# Side-chain swaps in a minibinder against shikimate kinase

The target, shikimate kinase from Bacillales: MKPIYLIGFMGSGKTTIGKELGACLNQEVIDTDEEIVKRENKNINDIFAQHGEGYFRNLESLILQEMDDRAGVITTGGGIVINPENRKRLSETGIVFFLYASPEEIFKRIEKDHSRPLLKGDKKRLIRDLYEKRIPLYKETAHVVIDTTNKDKADIIQEIIDCLE

The starting binder, 80 residues long: MTLEQLIELFVRNGFDEESVRRIAEKYQKKGGSLEEIAQQVIKLFVEEAAKGIEGDSDLAGYLRSMYNEKIIKEVRKKLQ

The predicted pose of the binder on its target:
Amino acid sequence: MKPIYLIGFMGSGKTTIGKELGACLNQEVIDTDEEIVKRENKNINDIFAQHGEGYFRNLESLILQEMDDRAGVITTGGGIVINPENRKRLSETGIVFFLYASPEEIFKRIEKDHSRPLLKGDKKRLIRDLYEKRIPLYKETAHVVIDTTNKDKADIIQEIIDCLE
Amino acid sequence: MTLEQLIELFVRNGFDEESVRRIAEKYQKKGGSLEEIAQQVIKLFVEEAAKGIEGDSDLAGYLRSMYNEKIIKEVRKKLQ
């Protein structure tokens, strides 16, 4: 039985959709970032601060290798597609769904906080720049693109299930 | 390097001066070194930027790498 991979940009709903999909399919749900946190006994920000990005990306690849023959729903960090070896492994070992959301939809989900930000006015630009770097990689990796725009969770989950059979 | 120079470095990189100063002074009072203070400001910013965003390790990595390059490297250089 092959893993079902959910990939996508931050704020696309991967974790929430993954949990509900797993419940619907009666399948285990594994989040690669949560597995890294468990293995390192550190939160993600601290891992980057202490060991750097390269170290984190290596952990991502190691966790992904453990998923090859695992039945379940695997939700991933948005940067899992940075490494071309990960893109290849995802596409060759599982069924990959890219949960697409437009930049505007992502920003709606993020902009609820009116507190004084540490960074003046640049958060949108930083996120948009990252979005533009990632979207081509998600499209390249995925077998199926699911547009989550204006859909509720039940509809998205049904769309994924329909593609599985 | 002084605390004021550290705050100025953050402001040059787009951070809000009042917010940086508040955090920096708090951690200096706790006995933090300038590098430790810089790390704490970046940590809190990454946490704030990612607040409420599901699956945000990519943003955390992107921001952390950028500010390690732009800020932490400069701090280390001036403390050598």

The binder's fourth helix lay between two patches of the target, one around I44, N45 and F48, the other around M10, L126 and L130, with target R57 and R134 nearby. The preceding binder loop reached target G11 through T16, while earlier segments met the target loop spanning R116 to K120. All structures and binding effects described here, however plausible, were computed rather than measured.

Each variant was compared with the reference, meaning the best design up to that point. Swaps always name binder residues.

## 1. A60F

Binder A60, in the fourth helix, rested against target F48. A60F was classified as neutral for predicted affinity, and the starting design remained the reference. The ring added target I44 and N45, but binder F15 and E48 lost contacts around target L118, perhaps offsetting the gain.

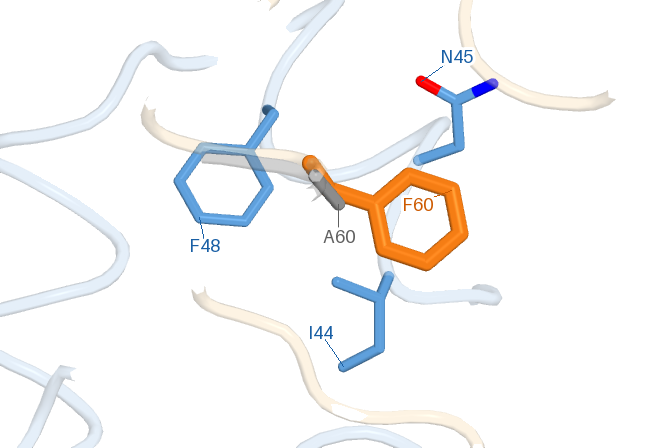
A60F beside target I44, N45 and F48, with the old side chain gray, the new one orange and target residues blue. Here and below, any dashes link polar atoms that lie close in one sampled model; the text goes by what most predictions agree on, which may be fewer bonds.

## 2. S19D/E48A

Binder S19, in the second helix, touched target L118. Binder E48, in the third, met target P117 and hydrogen-bonded to the L118 backbone. I read the prediction as a non-event for binding, and neither swap was kept. D19 still touched L118, while A48 gave up both contacts, suggesting that they mattered little.

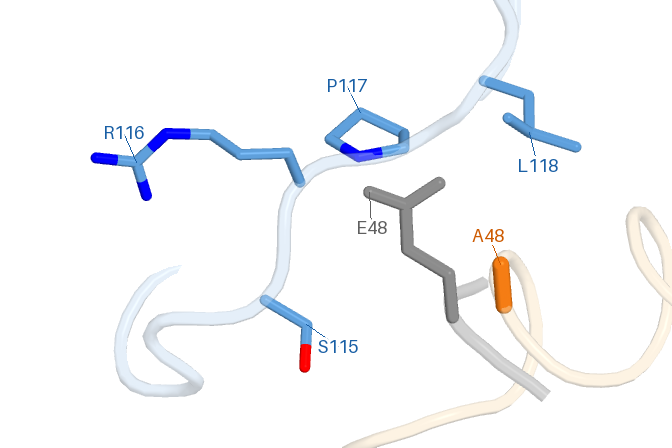
E48A beside target S115, R116, P117 and L118.

## 3. A49Q/D58F

The backbone of binder A49, in the third helix, hydrogen-bonded to target K123. Binder D58, in the fourth, formed salt bridges with target R57 and R134. The computed verdict was a large loss, and the pair was dropped. No reliable bound structure emerged. Replacing a carboxylate near two arginines with a bulky ring was a plausible cause, but neither swap was tested alone.

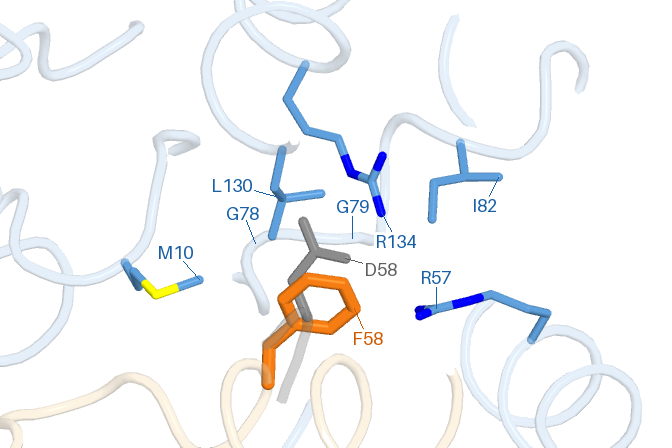
D58F with target R57, G78, G79 and R134.

## 4. E54Y

Binder loop residue E54 hydrogen-bonded to target G11, T15 and T16. With E54Y, the binder was predicted to bind less readily, so glutamate stayed. Tyrosine lost those bonds and only grazed target R109. Backbone amides and threonine hydroxyls can cradle a carboxylate, a role the ring probably could not fill.

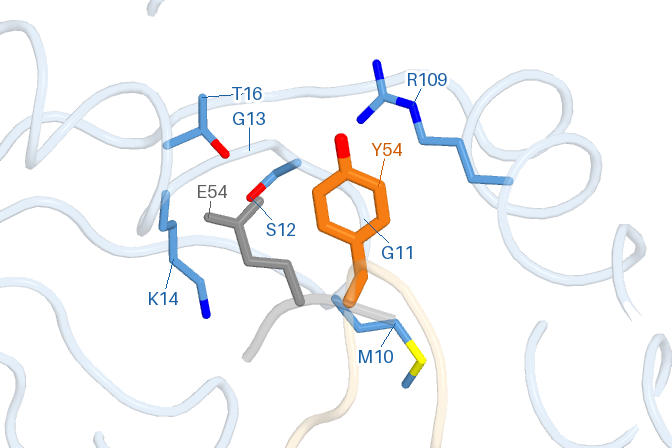
E54Y with target G11, G13, T16 and R109.

## 5. R64Y

Binder R64, in the fourth helix, hydrogen-bonded to target N45 and lay against target F48 and A49. With R64Y, the modelled complex seemed far more tightly bound, and this variant became the reference. Tyrosine preserved those contacts and added packing against N45, which binder E47 now also engaged, although some other contacts lapsed. A rigid ring with a hydroxyl probably suited this partly polar surface better than a flexible, charged chain.

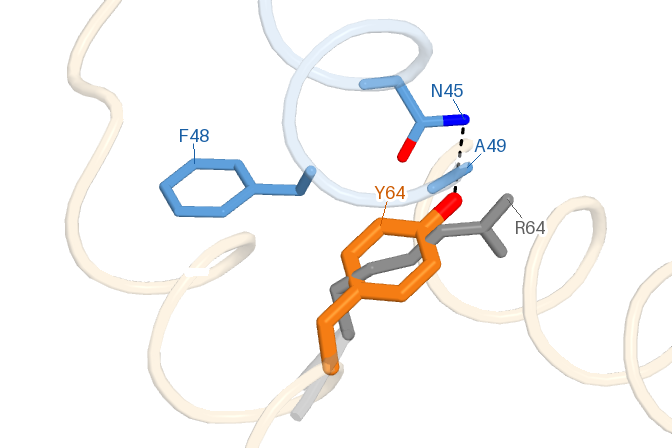
R64Y beside target N45, F48 and A49.

## 6. S57K

Binder S57, in the fourth helix, hydrogen-bonded to target D33 and nestled against target I44 and F56. S57K was classified as sharply reducing predicted affinity and was discarded. Its placement on the target was uncertain, leaving no contacts to interpret. Lysine might have attracted D33, but was probably too long for the space.

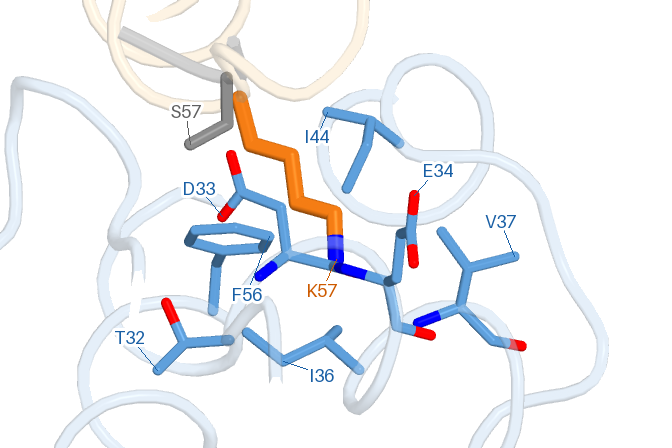
S57K laid onto the earlier design's pose, near target D33, I44 and F56.

## 7. D56S/L59F

Binder loop residue D56 formed a salt bridge with target K14 and bonded to the G78 backbone, but sat near negatively charged target D33. Binder L59, in the fourth helix, touched target M10. As I saw it, the pair was a predicted gain for binding, and it joined R64Y in the reference.

F59 kept M10 and reached target L126, I127 and L130, while S56 only brushed M10. Broader hydrophobic packing, relief of charge repulsion, or both could have explained the result.

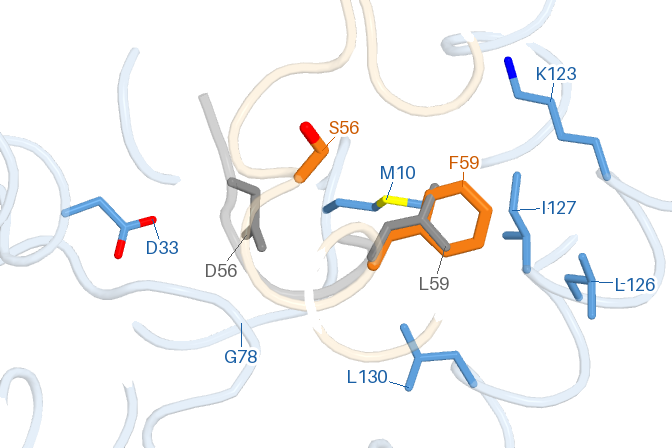
D56S/L59F with target M10, D33, L126, I127 and L130.

## 8. D58N/A60L

Binder D58 paired with target R57 and R134, and binder A60 touched target F48. The predicted verdict was a loss, so the reference stood. N58 hydrogen-bonded to R134 but made neither salt bridge, while L60 added target I44 and N45. The missing charge seemed the likelier cause, though the swaps were not separated.

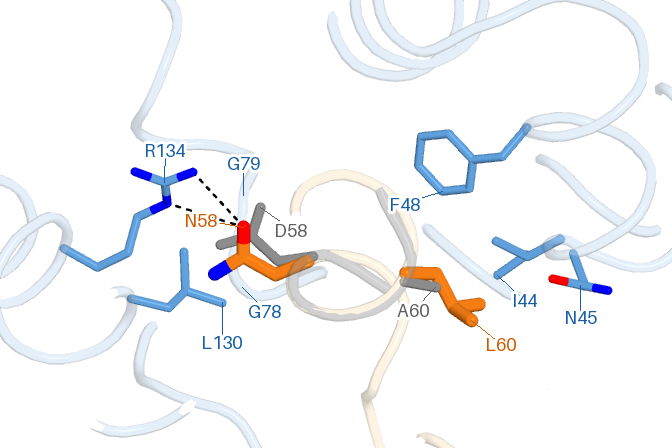
D58N/A60L with target I44, F48, G78 and R134.

## 9. G61F

Binder G61, in the fourth helix, made only glancing contact with target F48 and E53. Carrying G61F, the binder was expected to bind less readily, and glycine stayed. The ring met target I44, F48, E53 and F56, but binder K43 lost its salt bridge to target D46, and binder E47 its hydrogen bond to target N45. The added bulk may have nudged the neighboring surfaces apart.

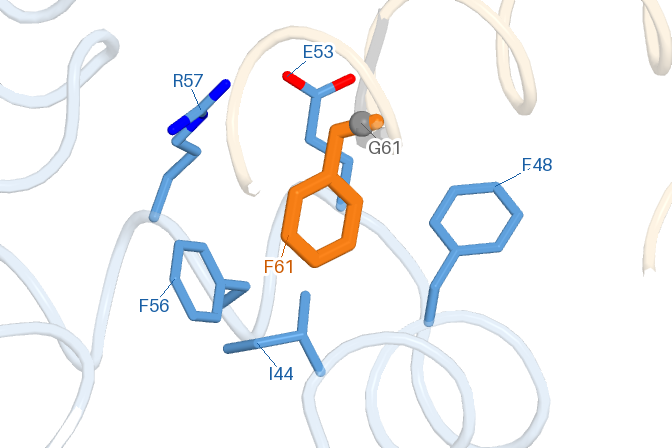
G61F among target I44, F48, E53 and F56.

## 10. D16E/F59I

Binder loop residue D16 shared a backbone hydrogen bond with target L118, and binder F59 covered target M10, L126, I127 and L130. With D16E/F59I, the modelled complex seemed more loosely bound, and both swaps were dropped. E16 lost the backbone bond and I59 no longer reached L126. Either change could have contributed.

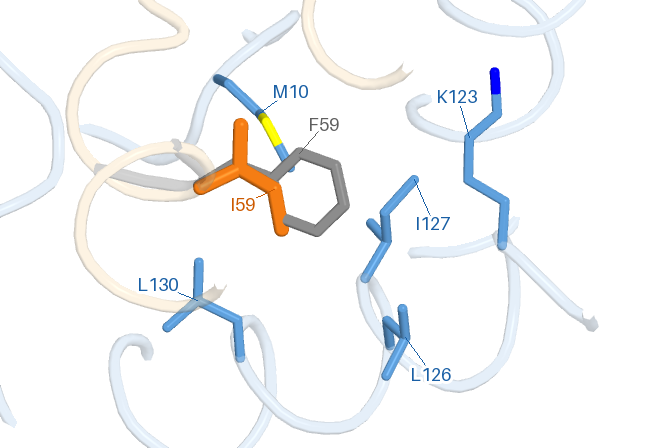
F59I beside target M10, L126, I127 and L130.

## 11. F15I/Y62R

Binder loop residue F15 skimmed target L118 and L119, while Y62, in the binder's fourth helix, leaned on target L130 and K133. The pair was classified as strongly reducing predicted affinity and was not kept. R62 formed a salt bridge with target E53 but approached target R57 and R134, which probably repelled it. Binder D16, next to I15, also lost its backbone bond to L118, so the blame could not be assigned to one swap.

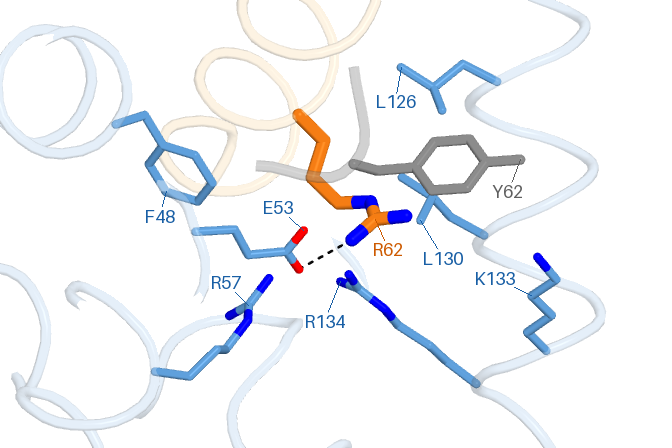
Y62R with target E53, R57, L130 and R134.

## 12. A60D

Binder A60 still rested on target F48. To my eye, A60D was a non-event for predicted binding, and alanine stayed. Aspartate kept that contact and added none, while binder E47 lost its hydrogen bond to target N45. The position apparently tolerated a charge, perhaps because it was partly exposed.

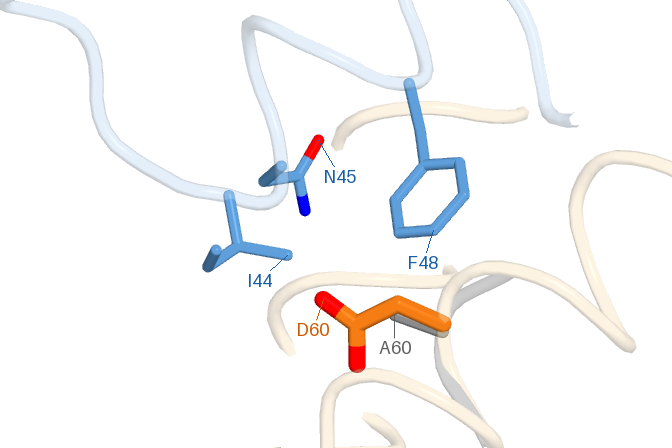
A60D beside target I44, N45 and F48.

## 13. L44Y

Binder L44, in the third helix, scarcely reached target L118. The computed verdict on L44Y was neutral, leaving the reference unchanged. Tyrosine settled against L118, but several binder residues already surrounded that leucine, so further coverage may have offered little.

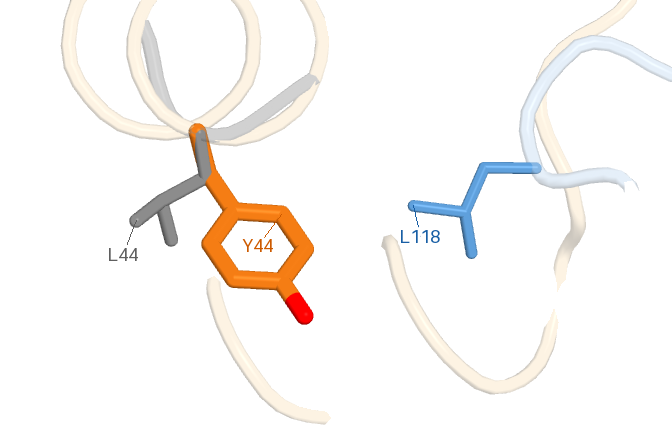
L44Y beside target L118.

## 14. A60I

The methyl group of binder A60 contacted target F48. With A60I, the binder was predicted to bind more readily, and the swap entered the reference. Isoleucine spanned target I44 and F48, suggesting a good fit for a compact, branched hydrophobic group. Reaching I44 was not the whole explanation, since phenylalanine had done so in the starting design without benefit, and leucine's effect had been obscured by D58N.

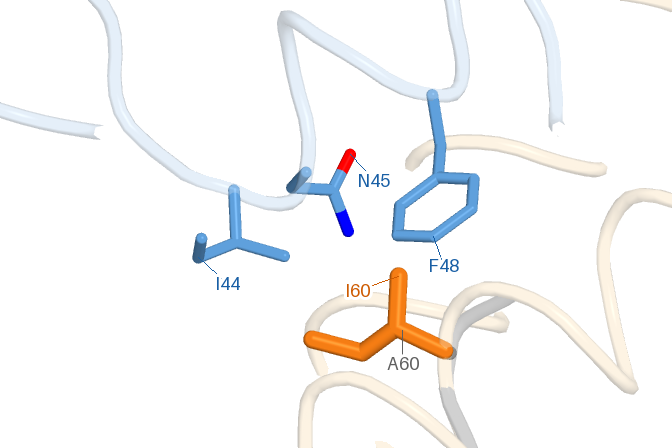
A60I beside target I44, N45 and F48.

## 15. D16S

Binder D16 made its backbone bond to target L118 and lay against both L118 and K120. With D16S, the modelled complex seemed about as tightly bound, and aspartate was retained. Serine lost K120 but preserved the backbone bond, which probably mattered more than the charge.

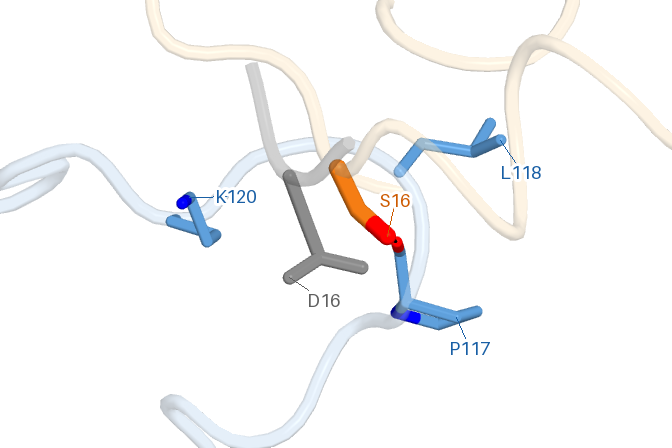
D16S beside target P117, L118 and K120.

## 16. V46L

Binder V46, in the third helix, lightly touched target N45. V46L was classified as reducing predicted affinity, so valine stayed. Leucine also just grazed N45, and the contacts did not explain the loss.

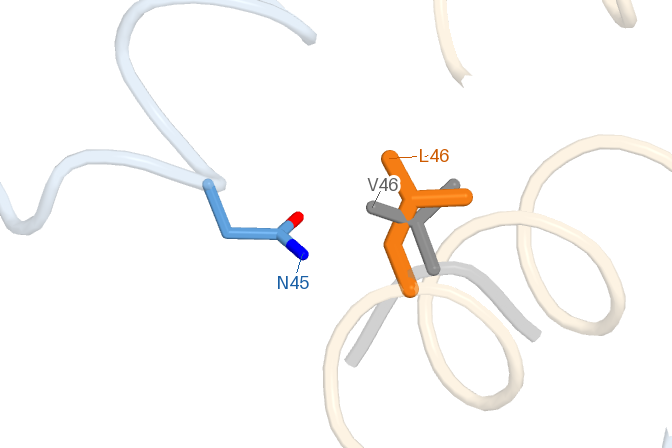
V46L beside target N45.

## What the target favored

The best design carried D56S/L59F/A60I/R64Y. It ranked far above the start in predicted binding, and its interface was modelled with confidence.

Its sequence: MTLEQLIELFVRNGFDEESVRRIAEKYQKKGGSLEEIAQQVIKLFVEEAAKGIEGSSDFIGYLYSMYNEKIIKEVRKKLQ

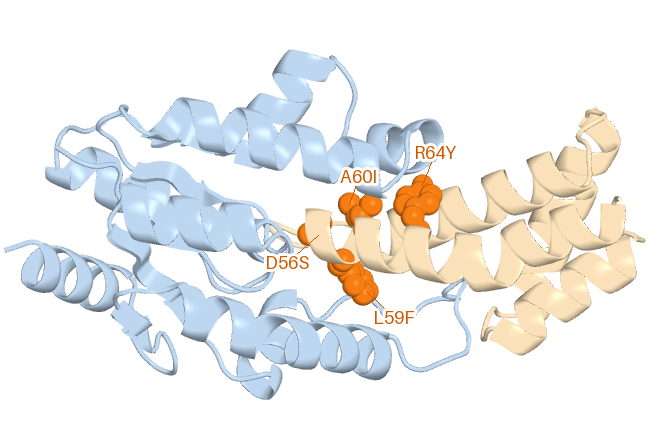
The whole final complex, with the target pale blue, the binder pale orange and the side chains of D56S/L59F/A60I/R64Y as orange spheres.

The predictions favored a fourth helix that covered both target patches. On one side, binder Y64 met target N45, F48 and A49, and binder I60 bridged target I44 and F48. On the other, binder F59 spanned target M10, L126, I127 and L130, although its benefit was seen only together with a small, neutral S56.

They also favored keeping the binder's polar anchors: glutamate at 54 for target G11 through T16, serine at 57 for target D33, and probably aspartate at 58 for target R57 and R134. At binder position 16, aspartate and serine both supported the backbone bond to target L118.

The predictions argued against a ring at binder position 54 or 61, a long cation at 57 and leucine at 46. Less directly, paired swaps warned against removing the charge at 58 or placing a positive one at 62, beside the target's arginines.